# Tuning a minibinder against a gas vesicle protein

The binder covers a mixed surface on its target, a gas vesicle protein: short helical stretches bearing proline, alanine, histidine and leucine, beside strands that display tyrosines and histidines. It is a 65-residue minibinder that meets this surface with two helices.

Target sequence: MRSTRVFDLASGLAAATGAEARISRLPDGGYRVEAELSGDPATHDHRAVLDLLGRADRYGHRYRARTHTVWAEFDPPQEPS

Starting binder sequence: SEAEKLIVALSYLKAVIDELKEMHEEAKAEPKEAAKVYKSKAEQYERDFEAVSARLEEVLKEEAQ

In silico complex, binder last:
């Protein structure tokens, strides 16, 4: 079953930024969600963005050339042993 | 870890605050209402930065146990 955490975060991030969030699969079987926060930084709710990103296993950001990109990563499901 | 996430949040807020302050400086050559928005937003996120800093300090004390 696909992770609802990944889909929920991607949907929330798109709503908070007004931009499309992209979901991609990592080589280890995990998932990555990315979004670009374009336009005027005063128009985004950065608290909401940080709350959403914090739900992932790890997250980061990059601010470069007046483009603020955020990403969140989810580990693959834990294997039984 | 929570500490790592809080450190990233501080980095994020710092970048946003710096950009808003730069926009404030650029807006001084334009209508004063735009400059007020940038300053007000920067001050809002500075308060958030301070709250995250306080939480990070608390978490680091707990992890030192």
């Amino acid at each position: 079953m696909r992770s609802t955490r990944v889909f929920d975060l991607a949907s929330g991030l798109a709503a908070a930024t007004g931009a499309e969030a992209r979901i991609s699969r990592l080589p280890d079987g995990g998932y990555r969600v990315e979004a670009e926060l374009s336009g005027d930084p005063a128009t985004h709710d950065h608290r909401a963005v940080l709350d959403l990103l914090g739900r992932a296993d790890r997250y980061g950001h990059r601010y470069r050339a007046r483009t603020h990109t955020v990403w969140a990563e989810f580990d693959p499901p834990q294997e039984p042993s | 870890s929570e500490a790592e996430k809080l450190i990233v949040a501080l980095s994020y807020l710092k970048a946003v605050i710096d950009e808003l302050k730069e926009m404030h400086e650029e807006a001084k050559a334009e209508p004063k209402e735009a400059a007020k928005v940038y300053k007000s937003k920067a001050e809002q996120y500075e308060r958030d930065f301070e709250a995250v800093s306080a939480r990070l300090e608390e978490v680091l004390k707990e992890e030192a146990q």

Every structure and change in binding described here is computed, not measured. Each round makes one or two substitutions in the parent sequence, meaning the best design so far. Substituted residues always belong to the binder, and the partners they contact belong to the target.

## Round 1: Tyr45

My guess, from the prediction, is that changing tyrosine 45 to arginine weakens binding. On helix 2, Tyr45 rests against the target's His46 and hydrogen-bonds to the backbone of His44 and His46. Arginine keeps the packing but makes neither bond, which suggests that the placement of the tyrosine hydroxyl matters. Tyr45 stays.

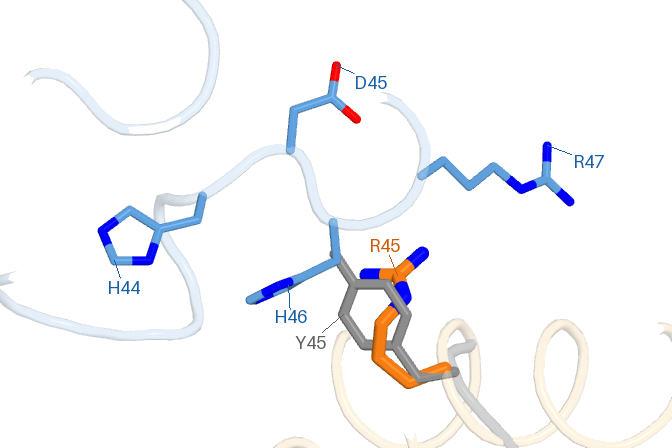
Tyrosine 45 (gray) to arginine (orange), with the target's His44, Asp45, His46 and Arg47 in blue. Dashes in these pictures mark polar contacts in a single prediction; the text goes by what most predictions agree on, which may be fewer bonds.

## Round 2: Lys5

The predicted effect of changing lysine 5 to glutamate is severely detrimental. Lys5, early in helix 1, lies against the target's Tyr59 and hydrogen-bonds to the backbone of Gly54 and Ala56. Glutamate cannot donate such bonds, a likely cause, although the variant cannot be placed reliably on the target. The substitution is dropped.

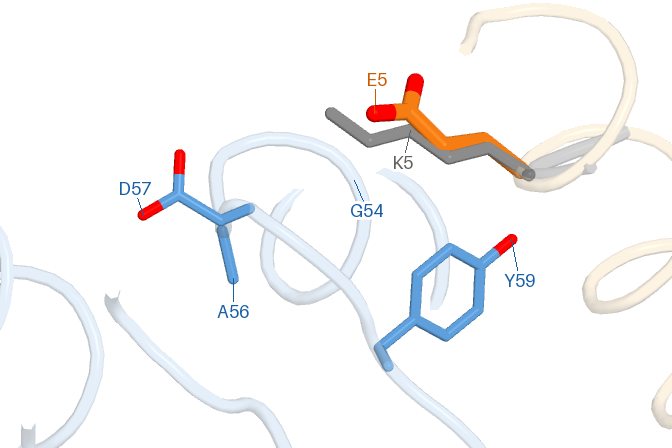
Lysine 5 to glutamate, overlaid on the parent's pose near the target's Gly54, Ala56, Asp57 and Tyr59.

## Round 3: Ser11 and Val16

If serine 11 to glutamate and valine 16 to lysine are introduced together, binding is expected to weaken sharply. Both lie on helix 1. Glu11 still touches the target's His61 but loses serine's hydrogen bond to it. Lys16 keeps the contact with His46 and adds packing and a hydrogen bond to His68, while the binder's Glu26 loses its salt bridge to Arg66. Burying two long, charged side chains may be costly, but neither can be blamed alone. Both are discarded.

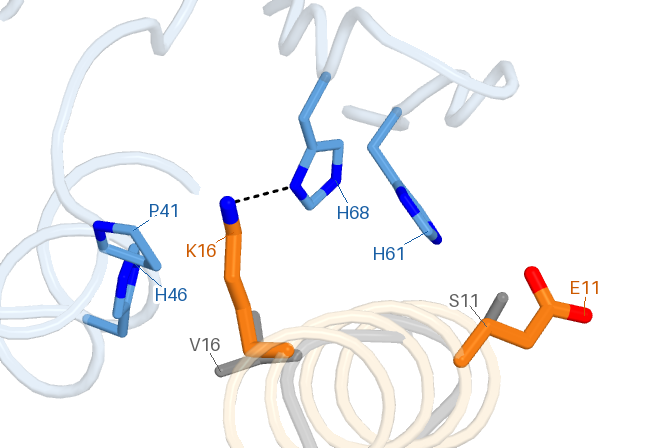
Serine 11 to glutamate and valine 16 to lysine, with the target's Pro41, His46, His61 and His68.

## Round 4: Tyr38

Changing tyrosine 38 to methionine makes the binder's predicted hold much looser. From helix 2, Tyr38 touches the target's Asp40 and Ala42 and hydrogen-bonds to Asp40. Methionine retains only Ala42, and the salt bridges from the binder's Glu22 and Glu26 to Arg66 also disappear. This acidic spot probably suits a ring carrying a hydrogen-bond donor, and Tyr38 remains.

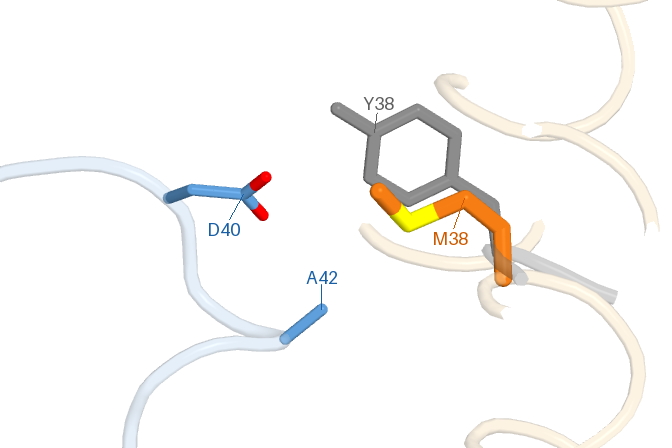
Tyrosine 38 to methionine, beside the target's Asp40 and Ala42.

## Round 5: Glu22 and Met23

My reading of the prediction is that glutamate 22 to glutamine, paired with methionine 23 to valine, leaves binding essentially unchanged. On helix 1, Gln22 gives up the salt bridge to the target's Arg66, and Val23 only grazes Pro41, which methionine rests against. The contacts do not explain why these losses are tolerated. Neither substitution is kept.

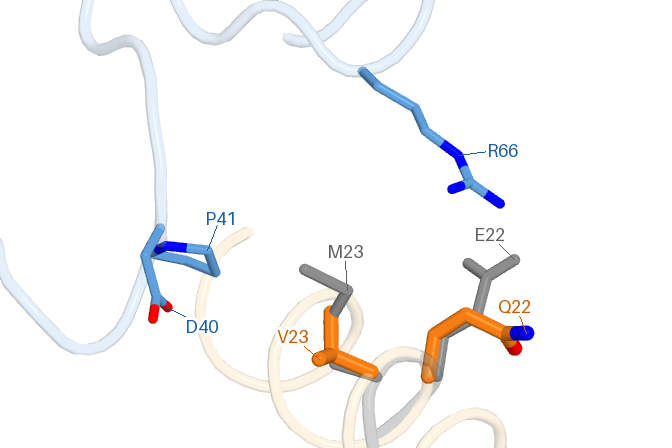
Glutamate 22 to glutamine and methionine 23 to valine, with the target's Asp40, Pro41 and Arg66.

## Round 6: Lys5

The effect of lysine 5 to aspartate on modelled binding is strongly detrimental. As with glutamate, no dependable bound arrangement emerges. Aspartate lacks both lysine's long stem for lying along the target's Tyr59 and its amino group for bonding to Gly54 and Ala56, so this site appears to disfavor acids. Lys5 stays.

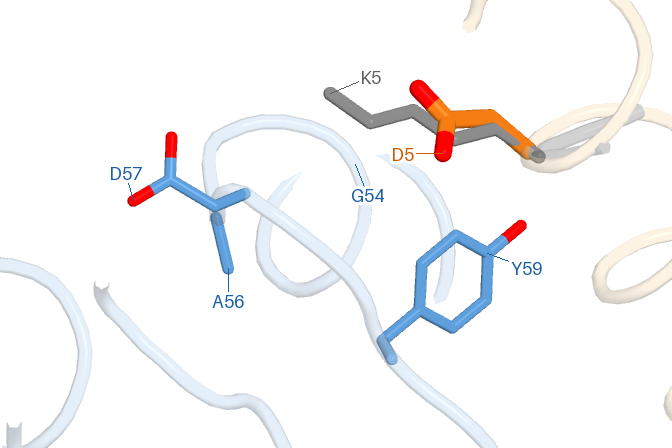
Lysine 5 to aspartate, overlaid on the parent's pose near the target's Gly54, Ala56, Asp57 and Tyr59.

## Round 7: Val16 and Asp48

If valine 16 to serine and aspartate 48 to proline are introduced, binding is predicted to weaken greatly. In the parent sequence, Val16 touches the target's His46, and Asp48 forms a salt bridge with Arg47. The variant's placement is too uncertain to assign contacts. Serine removes nonpolar surface, while proline removes a charge and may distort helix 2, so either could contribute. Both are dropped.

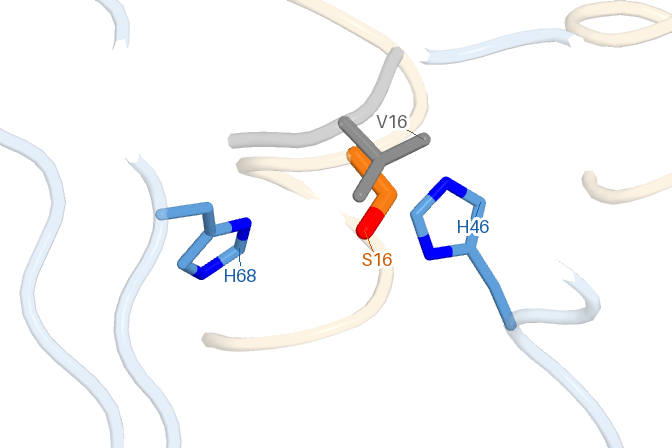
Valine 16 to serine, near the target's His46 and His68.

## Round 8: Leu20

Changing leucine 20 to valine loosens the computed hold on the target. Leu20, on helix 1, spans the target's Pro41 and Ala42, whereas valine reaches only Pro41. The binder also loses Glu26's salt bridge to Arg66 and Tyr45's hydrogen bond to the His46 backbone. Valine seems too short for this nonpolar patch, and leucine is retained.

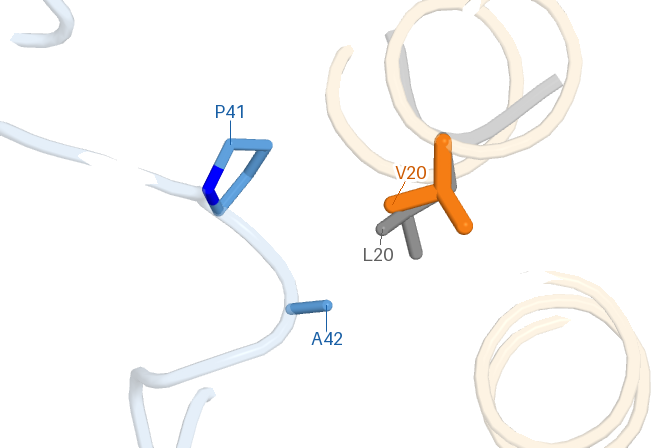
Leucine 20 to valine, with the target's Pro41 and Ala42.

## Round 9: Val16 and Val37

My expectation is that valine 16 to serine, combined with valine 37 to tryptophan, weakens binding. Trp37, on helix 2, settles against the target's Ala42, which valine only skims, and position 16 trades His46 for Pro41. Elsewhere in the binder, Gln44 picks up His46 and Tyr45 picks up Pro41, but Tyr12 loses its packing and hydrogen bond with His46, and Glu22 loses its salt bridge. The rearrangement around His46 may outweigh the gains, though the two substitutions' roles cannot be separated. The parent sequence stands.

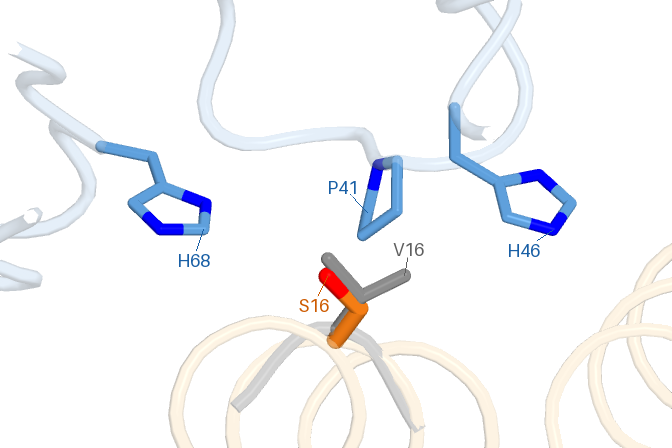
Valine 16 to serine, with the target's Pro41, His46 and His68.

## Round 10: Val37

The predicted effect of valine 37 to leucine is neutral. The longer side chain turns a glancing contact with the target's Ala42 into real packing. That alanine already touches the binder's Leu20 and Tyr38, so further coverage may add little. Val37 stays.

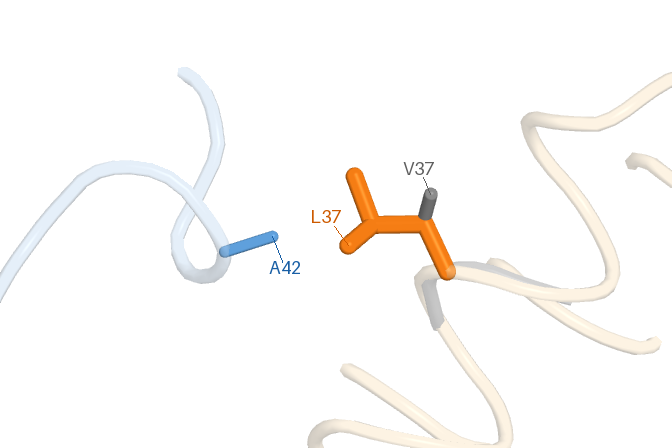
Valine 37 to leucine, beside the target's Ala42.

## Round 11: Glu33

If glutamate 33 to aspartate is introduced, binding is predicted to improve. Neither side chain makes a lasting contact with the target from this helix 2 position, so the contacts offer no explanation. One possibility is that the shorter acid suits the beginning of the helix. Asp33 enters the parent sequence.

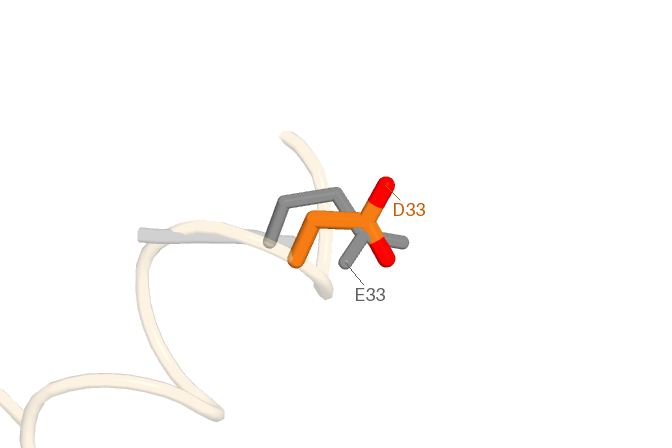
Glutamate 33 to aspartate, with no target residue close enough to draw.

## Round 12: Val8

Changing valine 8 to aspartate leaves the modelled hold looser. Val8, on helix 1, lies against the target's Tyr59 and Gly60. Aspartate touches only Tyr59, and the binder's Ser11 stops packing against His61. A charge that prefers water is probably a poor partner for the tyrosine ring, and the substitution is dropped.

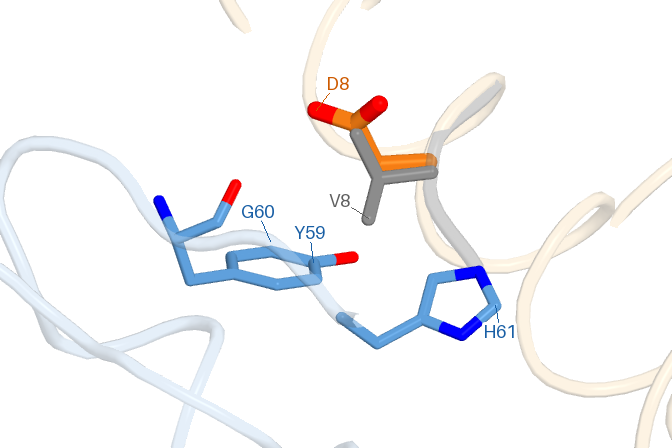
Valine 8 to aspartate, with the target's Tyr59, Gly60 and His61.

## Round 13: Ala15

My guess, going by the computation, is that alanine 15 to serine leaves binding about the same. From helix 1, alanine lightly brushes the target's His61, Tyr63 and His68, while serine sits against Tyr63. The extra hydroxyl seems to fit without adding much. Ala15 is retained.

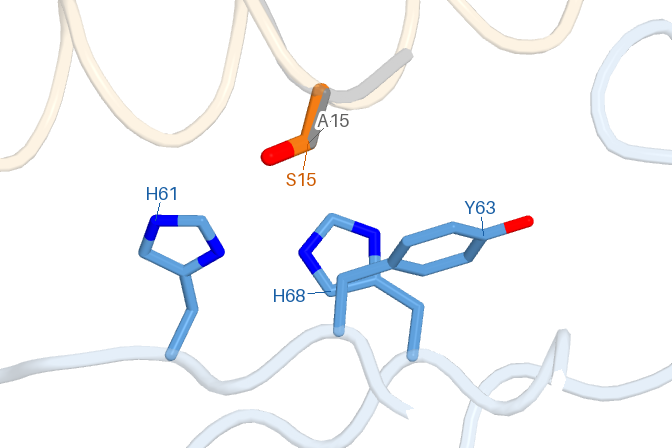
Alanine 15 to serine, near the target's His61, Tyr63 and His68.

## Round 14: Pro31

The effect of proline 31 to glycine on predicted binding is favorable. This position lies in the loop between the binder's helices, and neither residue steadily touches the target. A more flexible turn might let the helices settle better, but the contacts do not establish a cause. Gly31 joins Asp33 in the parent sequence.

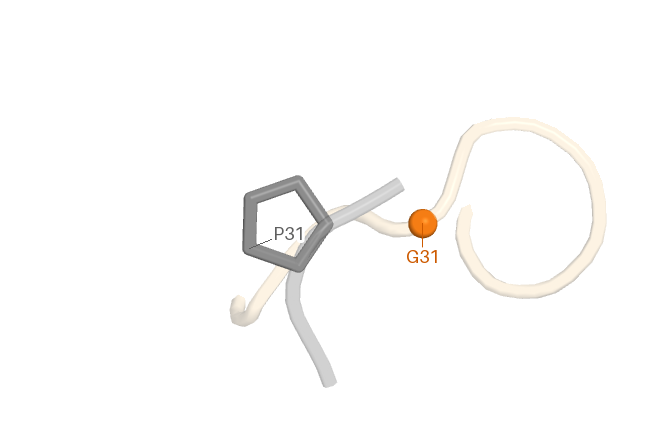
Proline 31 to glycine, with the earlier binder overlaid on the new pose and no target residue near enough to show.

## Round 15: Tyr45

If tyrosine 45 to serine is introduced, binding is expected to weaken. Serine has a hydroxyl but loses both backbone hydrogen bonds, to the target's His44 and His46, along with the His46 packing. The binder's Tyr12 gains a contact with the target's Leu37, apparently too little to compensate. Together with round 1, this suggests that the site needs a ring holding the hydroxyl at the proper reach. Tyr45 stays.

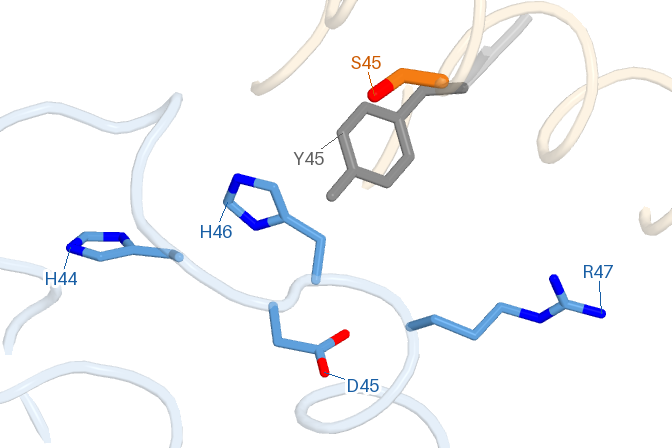
Tyrosine 45 to serine, with the target's His44, Asp45, His46 and Arg47.

## Round 16: Val8 and Ala15

Changing valine 8 to isoleucine and alanine 15 to serine tightens the predicted hold. Ile8 keeps the contact with the target's Tyr59 but not Gly60. Ala15 already rests on Tyr63 in this parent sequence, as does serine, so no new contact explains the gain. Serine's neutral result in round 13 hints that the larger nonpolar side chain at position 8 helps, but that test preceded Gly31, and isoleucine is not tested alone. Both substitutions are carried forward.

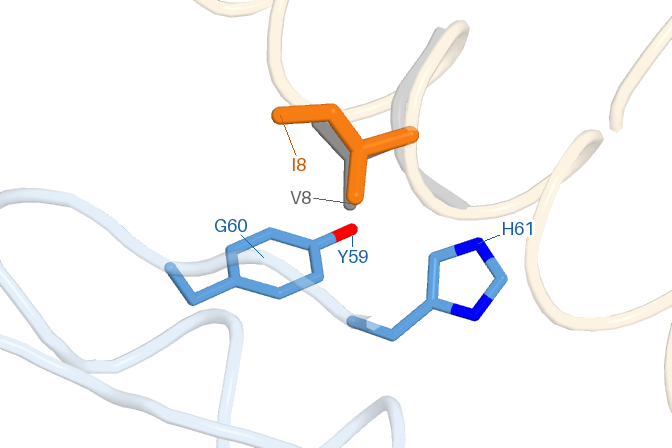
Valine 8 to isoleucine, with the target's Tyr59, Gly60 and His61.

## Round 17: Ser11

My expectation is that serine 11 to glutamine weakens binding. Serine nestles against the target's His61 and hydrogen-bonds to it, whereas glutamine hardly meets it. Glutamate loses the same bond in round 3, so a short polar side chain seems best matched to this gap. Ser11 remains.

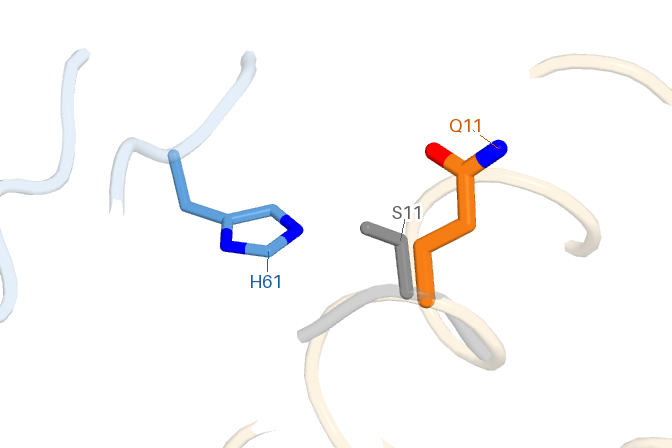
Serine 11 to glutamine, beside the target's His61.

## Round 18: Tyr12

The computed effect of tyrosine 12 to histidine on binding is detrimental. From helix 1, Tyr12 contacts the target's Leu37, His46, Val49, Leu50, His61, His68 and Val70. Histidine preserves the hydrogen bonds to His46 and His61 but packs only against Leu50, His61 and His68. The backbone of the binder's Ala9 also loses its bond to Tyr59. The smaller, more polar ring probably underfills this pocket, and Tyr12 is kept.

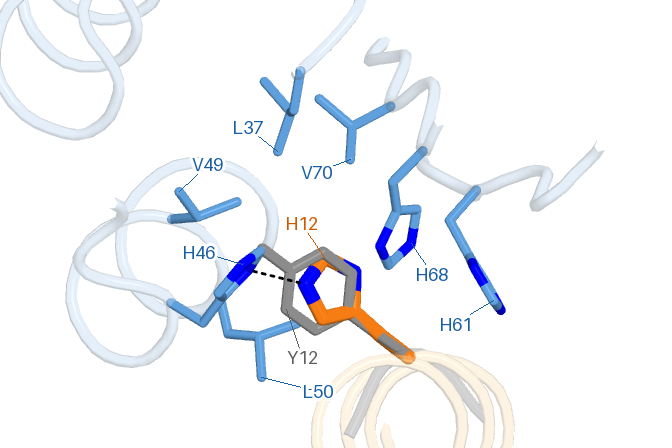
Tyrosine 12 to histidine, among the target's Leu37, His46, Val49, Leu50, His61, His68 and Val70.

## Round 19: Met23

If methionine 23 to valine is introduced alone, binding is predicted to weaken. Valine nearly loses touch with the target's Pro41. The binder's Glu19 gains a hydrogen bond to His68, but Tyr12 loses contact with His68 and Leu20 with Ala42. The same substitution is tolerated alongside Gln22 in round 5, so the cost of a shorter side chain seems to depend on the surrounding sequence. Met23 stays.

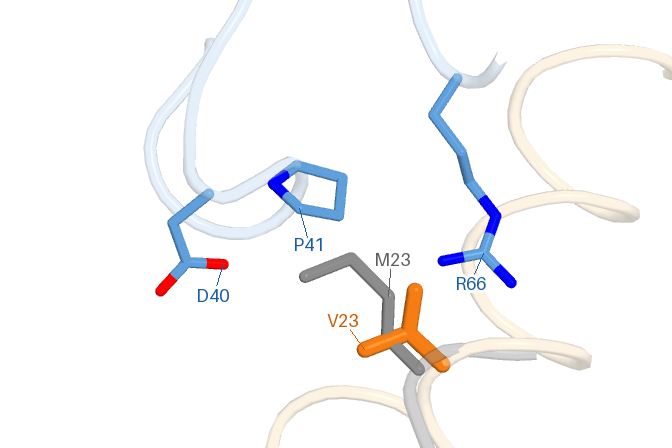
Methionine 23 to valine, with the target's Asp40, Pro41 and Arg66.

## What this target wants from a binder

The best design comes from round 16 and is predicted to bind far better than the starting one. It carries valine 8 to isoleucine, alanine 15 to serine, proline 31 to glycine and glutamate 33 to aspartate.

Final binder sequence: SEAEKLIIALSYLKSVIDELKEMHEEAKAEGKDAAKVYKSKAEQYERDFEAVSARLEEVLKEEAQ

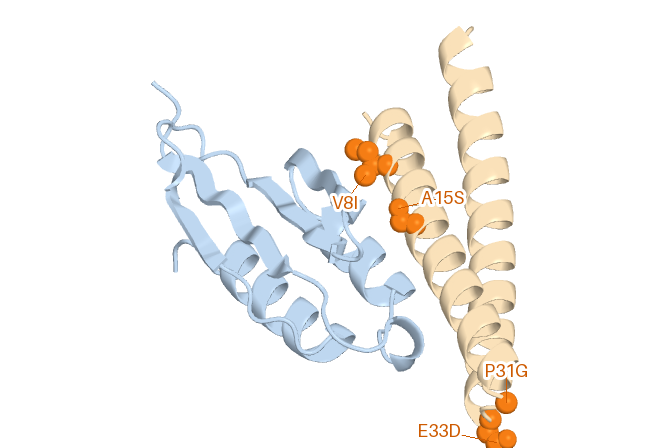
The final complex, with the target in pale blue, the binder in pale orange and the side chains that differ from the start as orange spheres.

On the binder's first helix, the predictions favor a large aromatic residue, Tyr12, in the target's pocket of histidines, leucines and valines. Around it, they favor Lys5 donating hydrogen bonds to the target's backbone, a nonpolar residue at position 8 against Tyr59, a small Ser11 beside His61, and Leu20 spanning Pro41 and Ala42. The binder's Val16 and Met23 are worth keeping, though the first is changed only in pairs and the second's importance varies with context.

On the second helix, the predictions favor tyrosines at positions 38 and 45, each combining packing with hydrogen bonds, to the target's Asp40 and to the backbone of His44 and His46 respectively. Away from the interface, they favor the binder's Gly31 and Asp33, for reasons the contacts do not reveal.

The predictions argue against acids at binder positions 5 and 8, long side chains at 11, and smaller residues at 12, 20, 38 and 45. They also give little reward to added contact for its own sake, as at position 37, favoring designs that keep the central packing and hydrogen bonds intact.